The starting design is a 73-residue minibinder whose four helices lie against a largely hydrophobic surface on an AMP-binding protein from an unclassified Pseudomonas. The target sequence may represent just one domain of that protein.

Target: AAGVGSDNIVPVCMERSVEMVVALLGIVHAGAAWLPLDPELPTTRLAFLIEDADAKVTLTQAQWLSRLPVGHQAWTLDALPQASA

Starting design: MSAEEEIRRRIRELLASPEIFRELVRIARESEDVEEMFRKVEELLRRKFGDSEILRRFKRRKERFLRFSGLLQ

Folding the sequences together gives this model.
Amino acid sequence: AAGVGSDNIVPVCMERSVEMVVALLGIVHAGAAWLPLDPELPTTRLAFLIEDADAKVTLTQAQWLSRLPVGHQAWTLDALPQASA
Amino acid sequence: MSAEEEIRRRIRELLASPEIFRELVRIARESEDVEEMFRKVEELLRRKFGDSEILRRFKRRKERFLRFSGLLQ
Repeated sequence: AAGVGSDNIVPVCMERSVEMVVALLGIVHAGAAWLPLDPELPTTRLAFLIEDADAKVTLTQAQWLSRLPVGHQAWTLDALPQASA
Repeated sequence: MSAEEEIRRRIRELLASPEIFRELVRIARESEDVEEMFRKVEELLRRKFGDSEILRRFKRRKERFLRFSGLLQ
């Protein structure tokens, strides 16, 4: 079997916050790798980094959600407890 | 289980632990920058879980972050 899941790169597009820490720890605990993204970067730069990482999902905050590529799967942590509980 | 589903599950576990969540809030509030925040998270993981796989994974990812940031400058 392959090693731990370090090959799955999950961008984190958040300002520094408790949400950022929770996202980073969740990614690491699941065996994936994070890619910190500065939410103030130009949208074309954000799109390039996400595509270059072959990212399937990006963790973000509601205020930055519109900065991400159209059609890209994005999660906001403030919505997670509400989604399926 | 997909990686996305596993990440979601682990995040919910963290949010459900009041002691750990309170510590994470404190770290986020007190840290001056991301590097200090990562160092404090590493210290928390060591205190709560000892020399554990989550601690080793976090340290490796922190090191990669620092190298990646330096290389892209």

Nothing here is measured: the structures are computed, and the consequences of each mutation are inferred from how favorable the modelled interface appears.

At the center of the site is a target helix running from V18 to A30. The binder's first helix lies along it and reaches the target's W75 and L77, while the second covers its V18 end. The third and fourth helices continue across to a target strand carrying A33, W34 and P36. Mutations always refer to the binder, and each round is compared with the parent sequence, the best design so far.

Round 1 makes R60Q, R61L and K62M, and predicted binding is weaker. In the parent, R61 rests on the target's A33 and W34, K62 grazes W34, and R60 has no consistent partner. The variant cannot be placed reliably, so its contacts are unknown. Removing this much positive charge may matter, but no single mutation can be blamed.

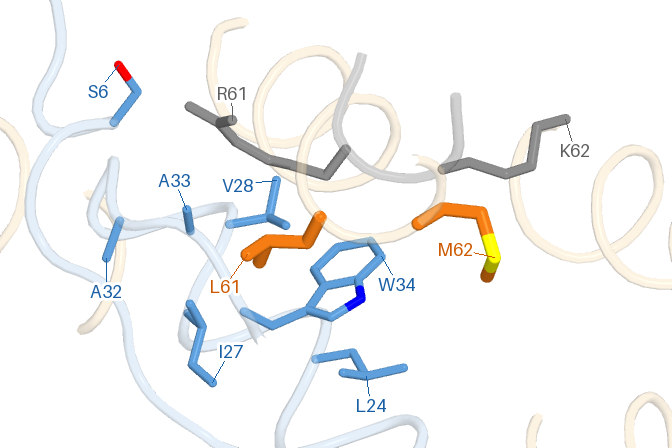
R61L and K62M overlaid on the earlier pose near target A33 and W34, with old side chains gray, new ones orange and target residues blue. In every panel, a dashed line is a polar contact in that particular model; the description keeps to bonds found in a majority of the models.

Round 2, with R8F, F38E and F58I, brings a large predicted loss. R8 lay against the target's W75, F38 covered target L24 and W34, and F58 spanned target L25, V28 and W34. No dependable pose remains. Putting a charge on this hydrophobic patch while shrinking another ring that covers it is a plausible cause.

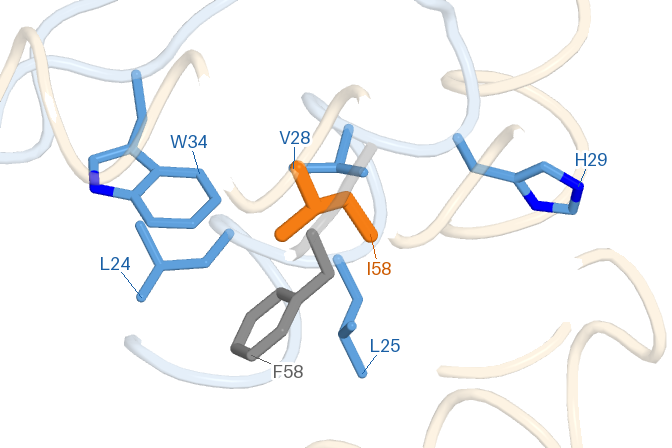
F58I overlaid on the earlier pose, beside target L24, L25, V28 and W34.

With E4A, E5K and A28G in round 3, predicted binding is much weaker. E4 leaned on the target's V57 and W75, E5 only brushed W75, and A28 met target V18. The variant's placement is uncertain. Both truncations remove packing atoms, and glycine may also loosen the second helix.

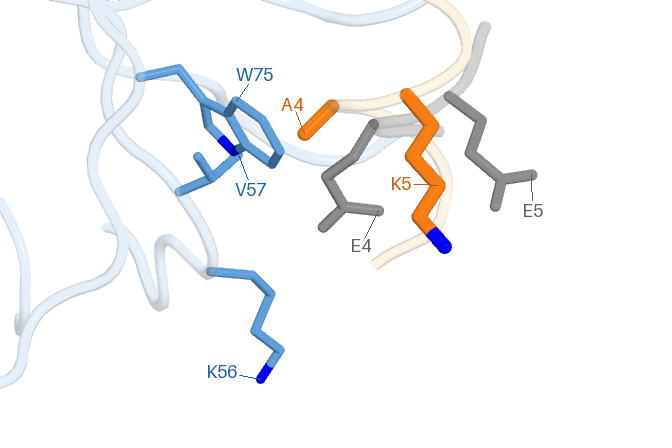
E4A and E5K with target K56, V57 and W75.

Round 4 combines E6L, I11E and F58H, and predicted binding is sharply reduced. E6 touched the target's A30, I11 sat between target V22 and L77, and F58 occupied the patch beside W34. The model finds no convincing arrangement, perhaps because two nonpolar contacts now fall to polar side chains that are costly to bury.

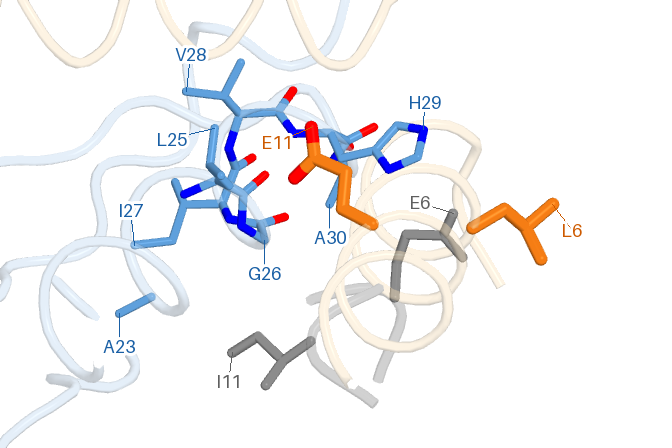
I11E and E6L overlaid on the earlier pose, along target A23 and L25 to A30.

In round 5, R10Y, E32K and F65G produce a large predicted loss, and the pose becomes unreliable. R10 lay across the target's G26, H29 and A30, E32 skimmed target R16, and F65 covered target P36. Tyrosine may follow the helix surface less easily than flexible arginine, and glycine leaves no side chain to cover the proline.

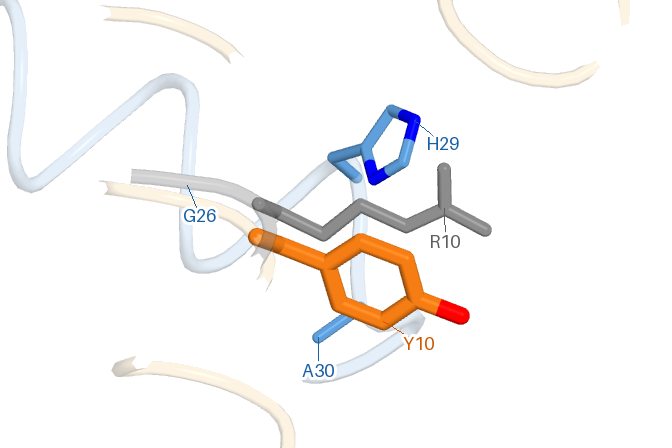
R10Y facing target G26, H29 and A30.

Round 6 introduces L24Y, A28G and L45Q, leaving predicted binding far weaker. These binder positions supplied nonpolar contacts along the central helix: L24 with target V21 and L25, A28 with V18, and L45 with L25. No trustworthy complex emerges. A bulky ring, a missing methyl group and a polar amide could each disturb that fit.

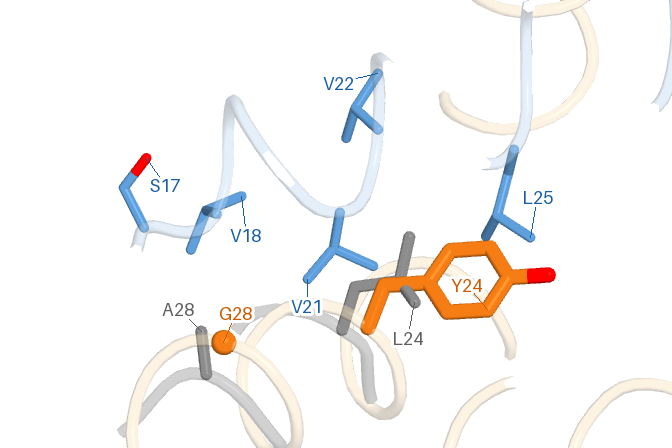
L24Y and A28G near target V18, V21, V22 and L25.

R10L, E32D and R61L make up round 7, where predicted binding falls steeply. The arginines that met the target's H29 and W34 both become leucines, and the side chain near target R16 shortens. With no settled pose, the cause is unclear, but extra hydrophobicity does not appear to be enough by itself.

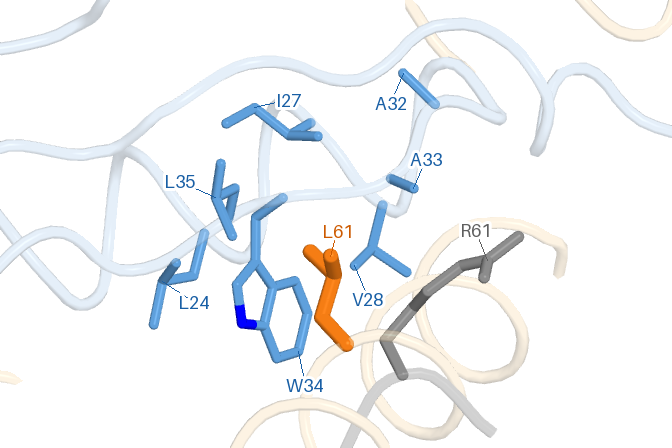
R61L overlaid on the earlier pose, near target V28, A33 and W34.

Round 8 applies E4R, R10V and R61S, and the result is a large predicted loss. The charge beside the target's V57 and W75 is reversed, and short side chains replace the arginines over target H29 and W34. The binder's position is unresolved, so these effects cannot be separated.

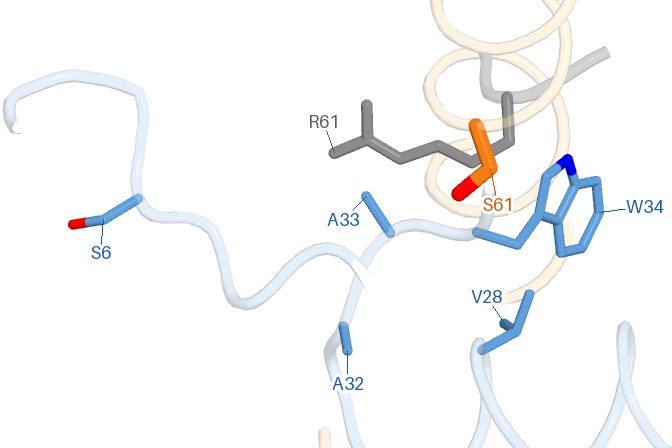
R61S beside target A32, A33 and W34.

After D33N, M37Q and F65M in round 9, predicted binding is essentially unchanged. The binder, however, adopts a different pose. M37 lay on the target's R16, M20 and V21, whereas Q37 meets L25. Position 65 moves from target P36 to V22, L25 and G26, and position 33 loses its faint touch on R16. A similar prediction can therefore conceal a different interface. The starting design remains the parent.

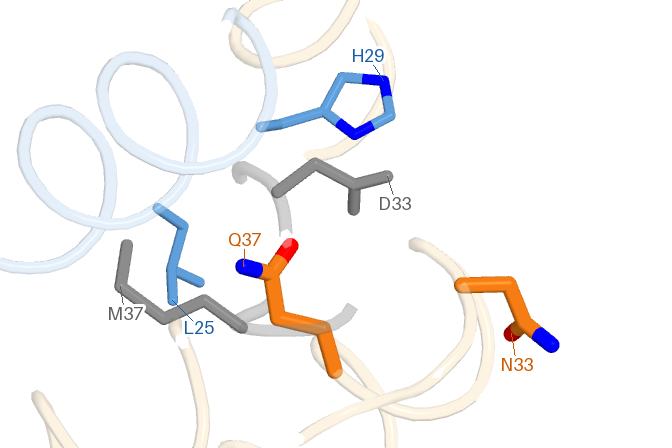
M37Q and D33N near target L25 and H29, with the old binder overlaid on the new pose.

Round 10 makes R10E, R57E and R61E, and predicted binding is greatly reduced. Besides the contacts of R10 and R61, this puts at stake R57's packing on target V28 and G31 and its hydrogen bond to the backbone of H29. No credible pose is found. Glutamate is shorter than arginine and cannot donate to a backbone carbonyl, which may contribute.

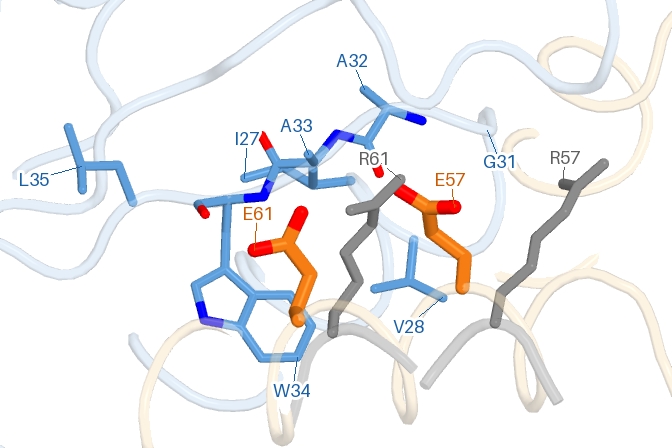
R61E and R57E overlaid on the earlier pose, by target V28 and G31 to L35.

For A28Q, F58L and R61H in round 11, predicted binding is much weaker, with no well-defined complex. Glutamine may crowd the place where alanine met the target's V18, while leucine offers less surface than F58 did to target L25, V28 and W34. How histidine would sit against W34 is unknown.

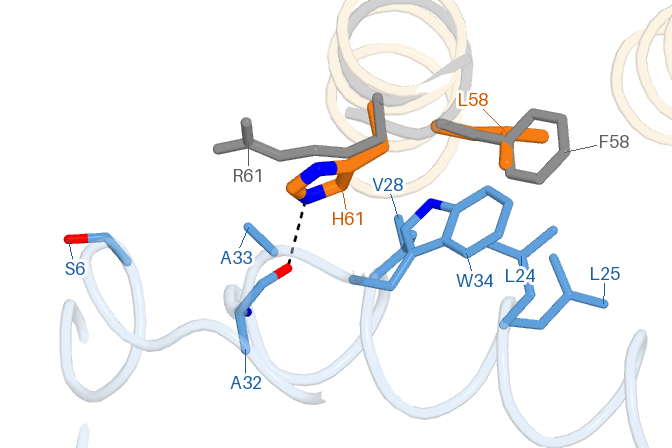
R61H and F58L with target L24, L25, V28, A33 and W34.

Round 12 tests E6V, R10L and R61Y and gives a heavy predicted loss. Charged residues that lay on the target's A30, H29 and W34 become neutral and more hydrophobic. The model cannot position this variant with any certainty, so there is no evidence that tyrosine stacks on the tryptophan.

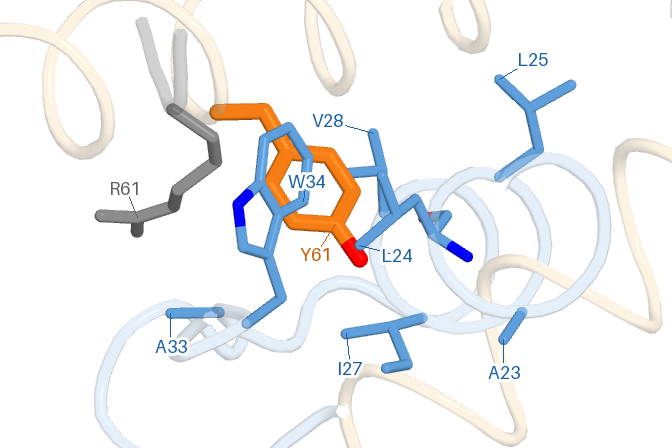
R61Y overlaid on the earlier pose, near target V28, A33 and W34.

Round 13 pairs R10T with M37E, and predicted binding is far weaker, again without a reliable pose. Threonine probably cannot span the target's G26, H29 and A30, and glutamate brings charge to where methionine met target M20 and V21. Every variant lacking R10 has fared badly, which suggests that it matters, although it has never been changed alone.

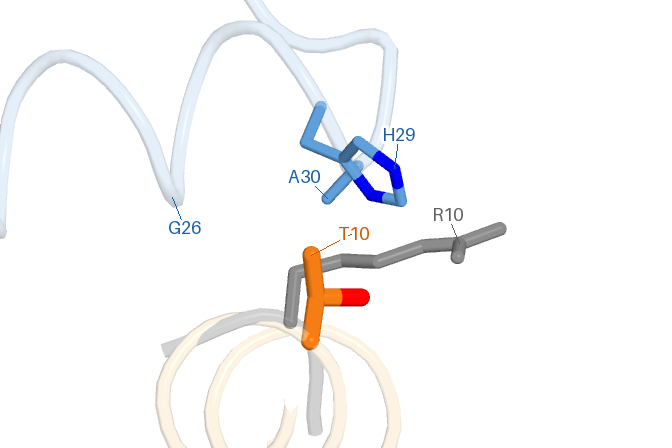
R10T opposite target G26, H29 and A30.

With A3V, S31A and R61S in round 14, predicted binding is stronger. Where R61 only packed on the target's A33 and W34, S61 touches W34 and hydrogen-bonds to its backbone. A short hydroxyl suits the exposed edge of a strand. A31 keeps the backbone hydrogen bond to target R16, while V3 trades packing on target N8 for light touches on N8 and A32.

The new hydrogen bond is an attractive explanation, but the mutations are not isolated. R61S was also present in round 8, so its value may depend on its company, including an intact R10. All three mutations enter the parent sequence.

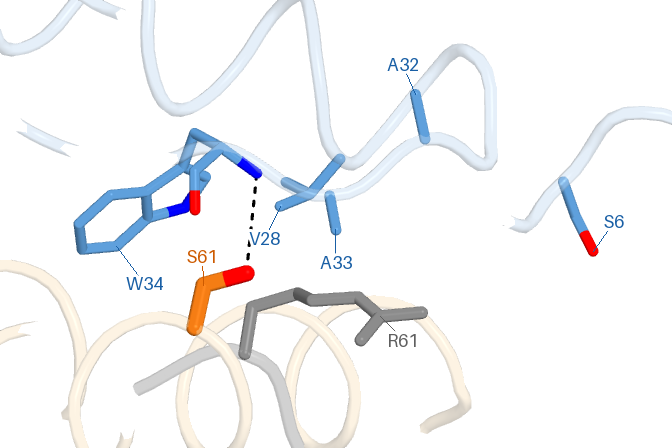
R61S with target V28, A32, A33 and W34.

Round 15 adds E32K and R57E, and predicted binding is reduced. R57 rested on the target's V28 and G31, but E57 hardly reaches V28. Position 32 exchanges a backbone hydrogen bond to target R16 for a glancing contact. Elsewhere, M37 loses target M20 and F58 loses target W34, suggesting a broader loosening. The parent stays as it was.

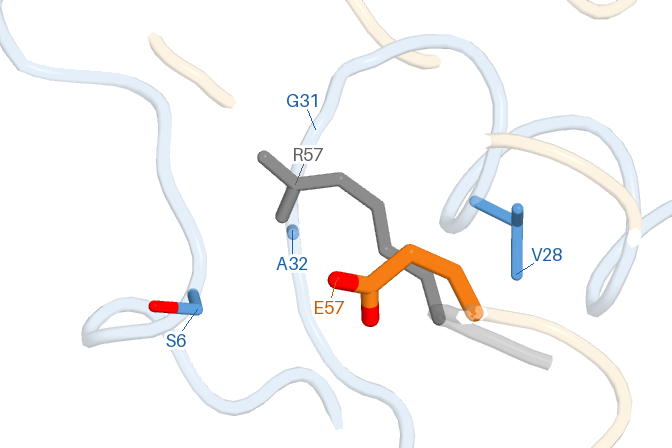
R57E near target V28, G31 and A32.

L24I and I54V, in round 16, yield a predicted gain. I24 keeps the target's V21 and L25 and adds V22, while V54 keeps target H29 and adds V28. F38 also picks up target M20, and R57 hydrogen-bonds to the backbone of target V28. These modest changes of nonpolar shape may let the binder settle more closely on the central helix. Both are carried forward.

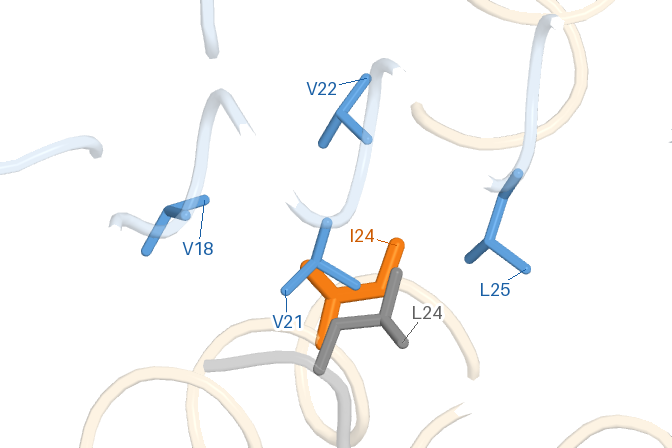
L24I among target V18, V21, V22 and L25.

Round 17 brings L15R, E32K and V41T, and predicted binding is improved. L15 rested on the target's P81, whereas R15 hydrogen-bonds to the backbone of target L77, a natural role for a long donor at the end of a helix. T41 keeps target L25 but loses V21. R10 gains packing on target G26 and gives up a hydrogen bond to the H29 backbone.

K32 preserves the backbone bond to target R16. Its acceptance here points to R57E as the likelier problem in round 15, though the backgrounds differ. All three mutations are retained.

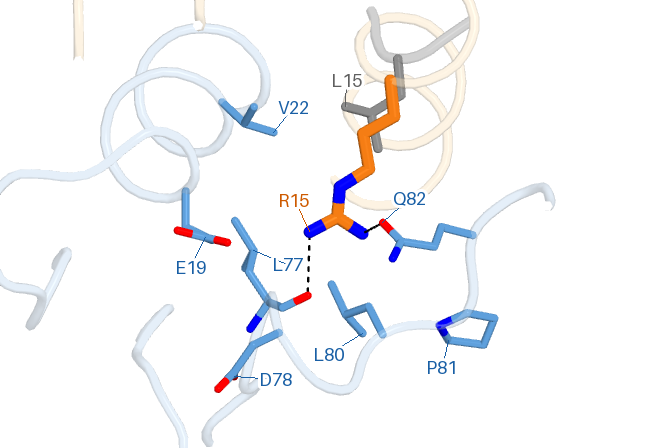
L15R near target V22, L77 and P81.

The best design overall carries A3V, L15R, L24I, S31A, E32K, V41T, I54V and R61S. Its predicted binding is far stronger than that of the starting design, and its interface is modelled with confidence.

Final design: MSVEEEIRRRIRELRASPEIFREIVRIAREAKDVEEMFRKTEELLRRKFGDSEVLRRFKRSKERFLRFSGLLQ

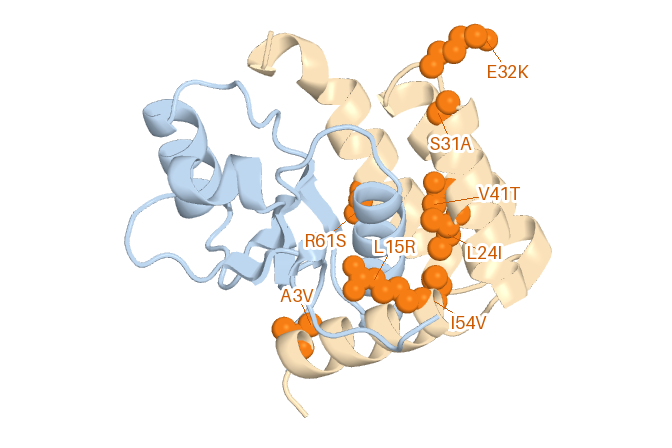
The whole final complex, with the target pale blue, the binder pale orange and side chains that differ from the start as orange spheres.

On this target, the predictions favor well-fitted nonpolar cover for the central helix. The binder's I7, I11, L14, F21, I24, M37, L45 and V54 provide it, with small A28 against target V18 and threonine tolerated at position 41. Phenylalanines at binder positions 38, 58 and 65 cover the neighboring patch around the target's L24, W34 and P36, while E4 and R8 flank target W75.

Around that core, the predictions favor hydrogen bonds to the target backbone: from arginine at 15 to L77, arginine at 57 to V28, and serine at 61 to W34. The binder's loop at 31 and 32 adds backbone bonds to target R16, and arginine at 10 lies across target G26, H29 and A30.

Since mutations were always tested in groups, the cautions are inferences. The predictions argue against replacing R10, making position 57 acidic, shrinking F58, putting glycine or glutamine at 28, and introducing glutamate at the nonpolar positions 11, 37 and 38.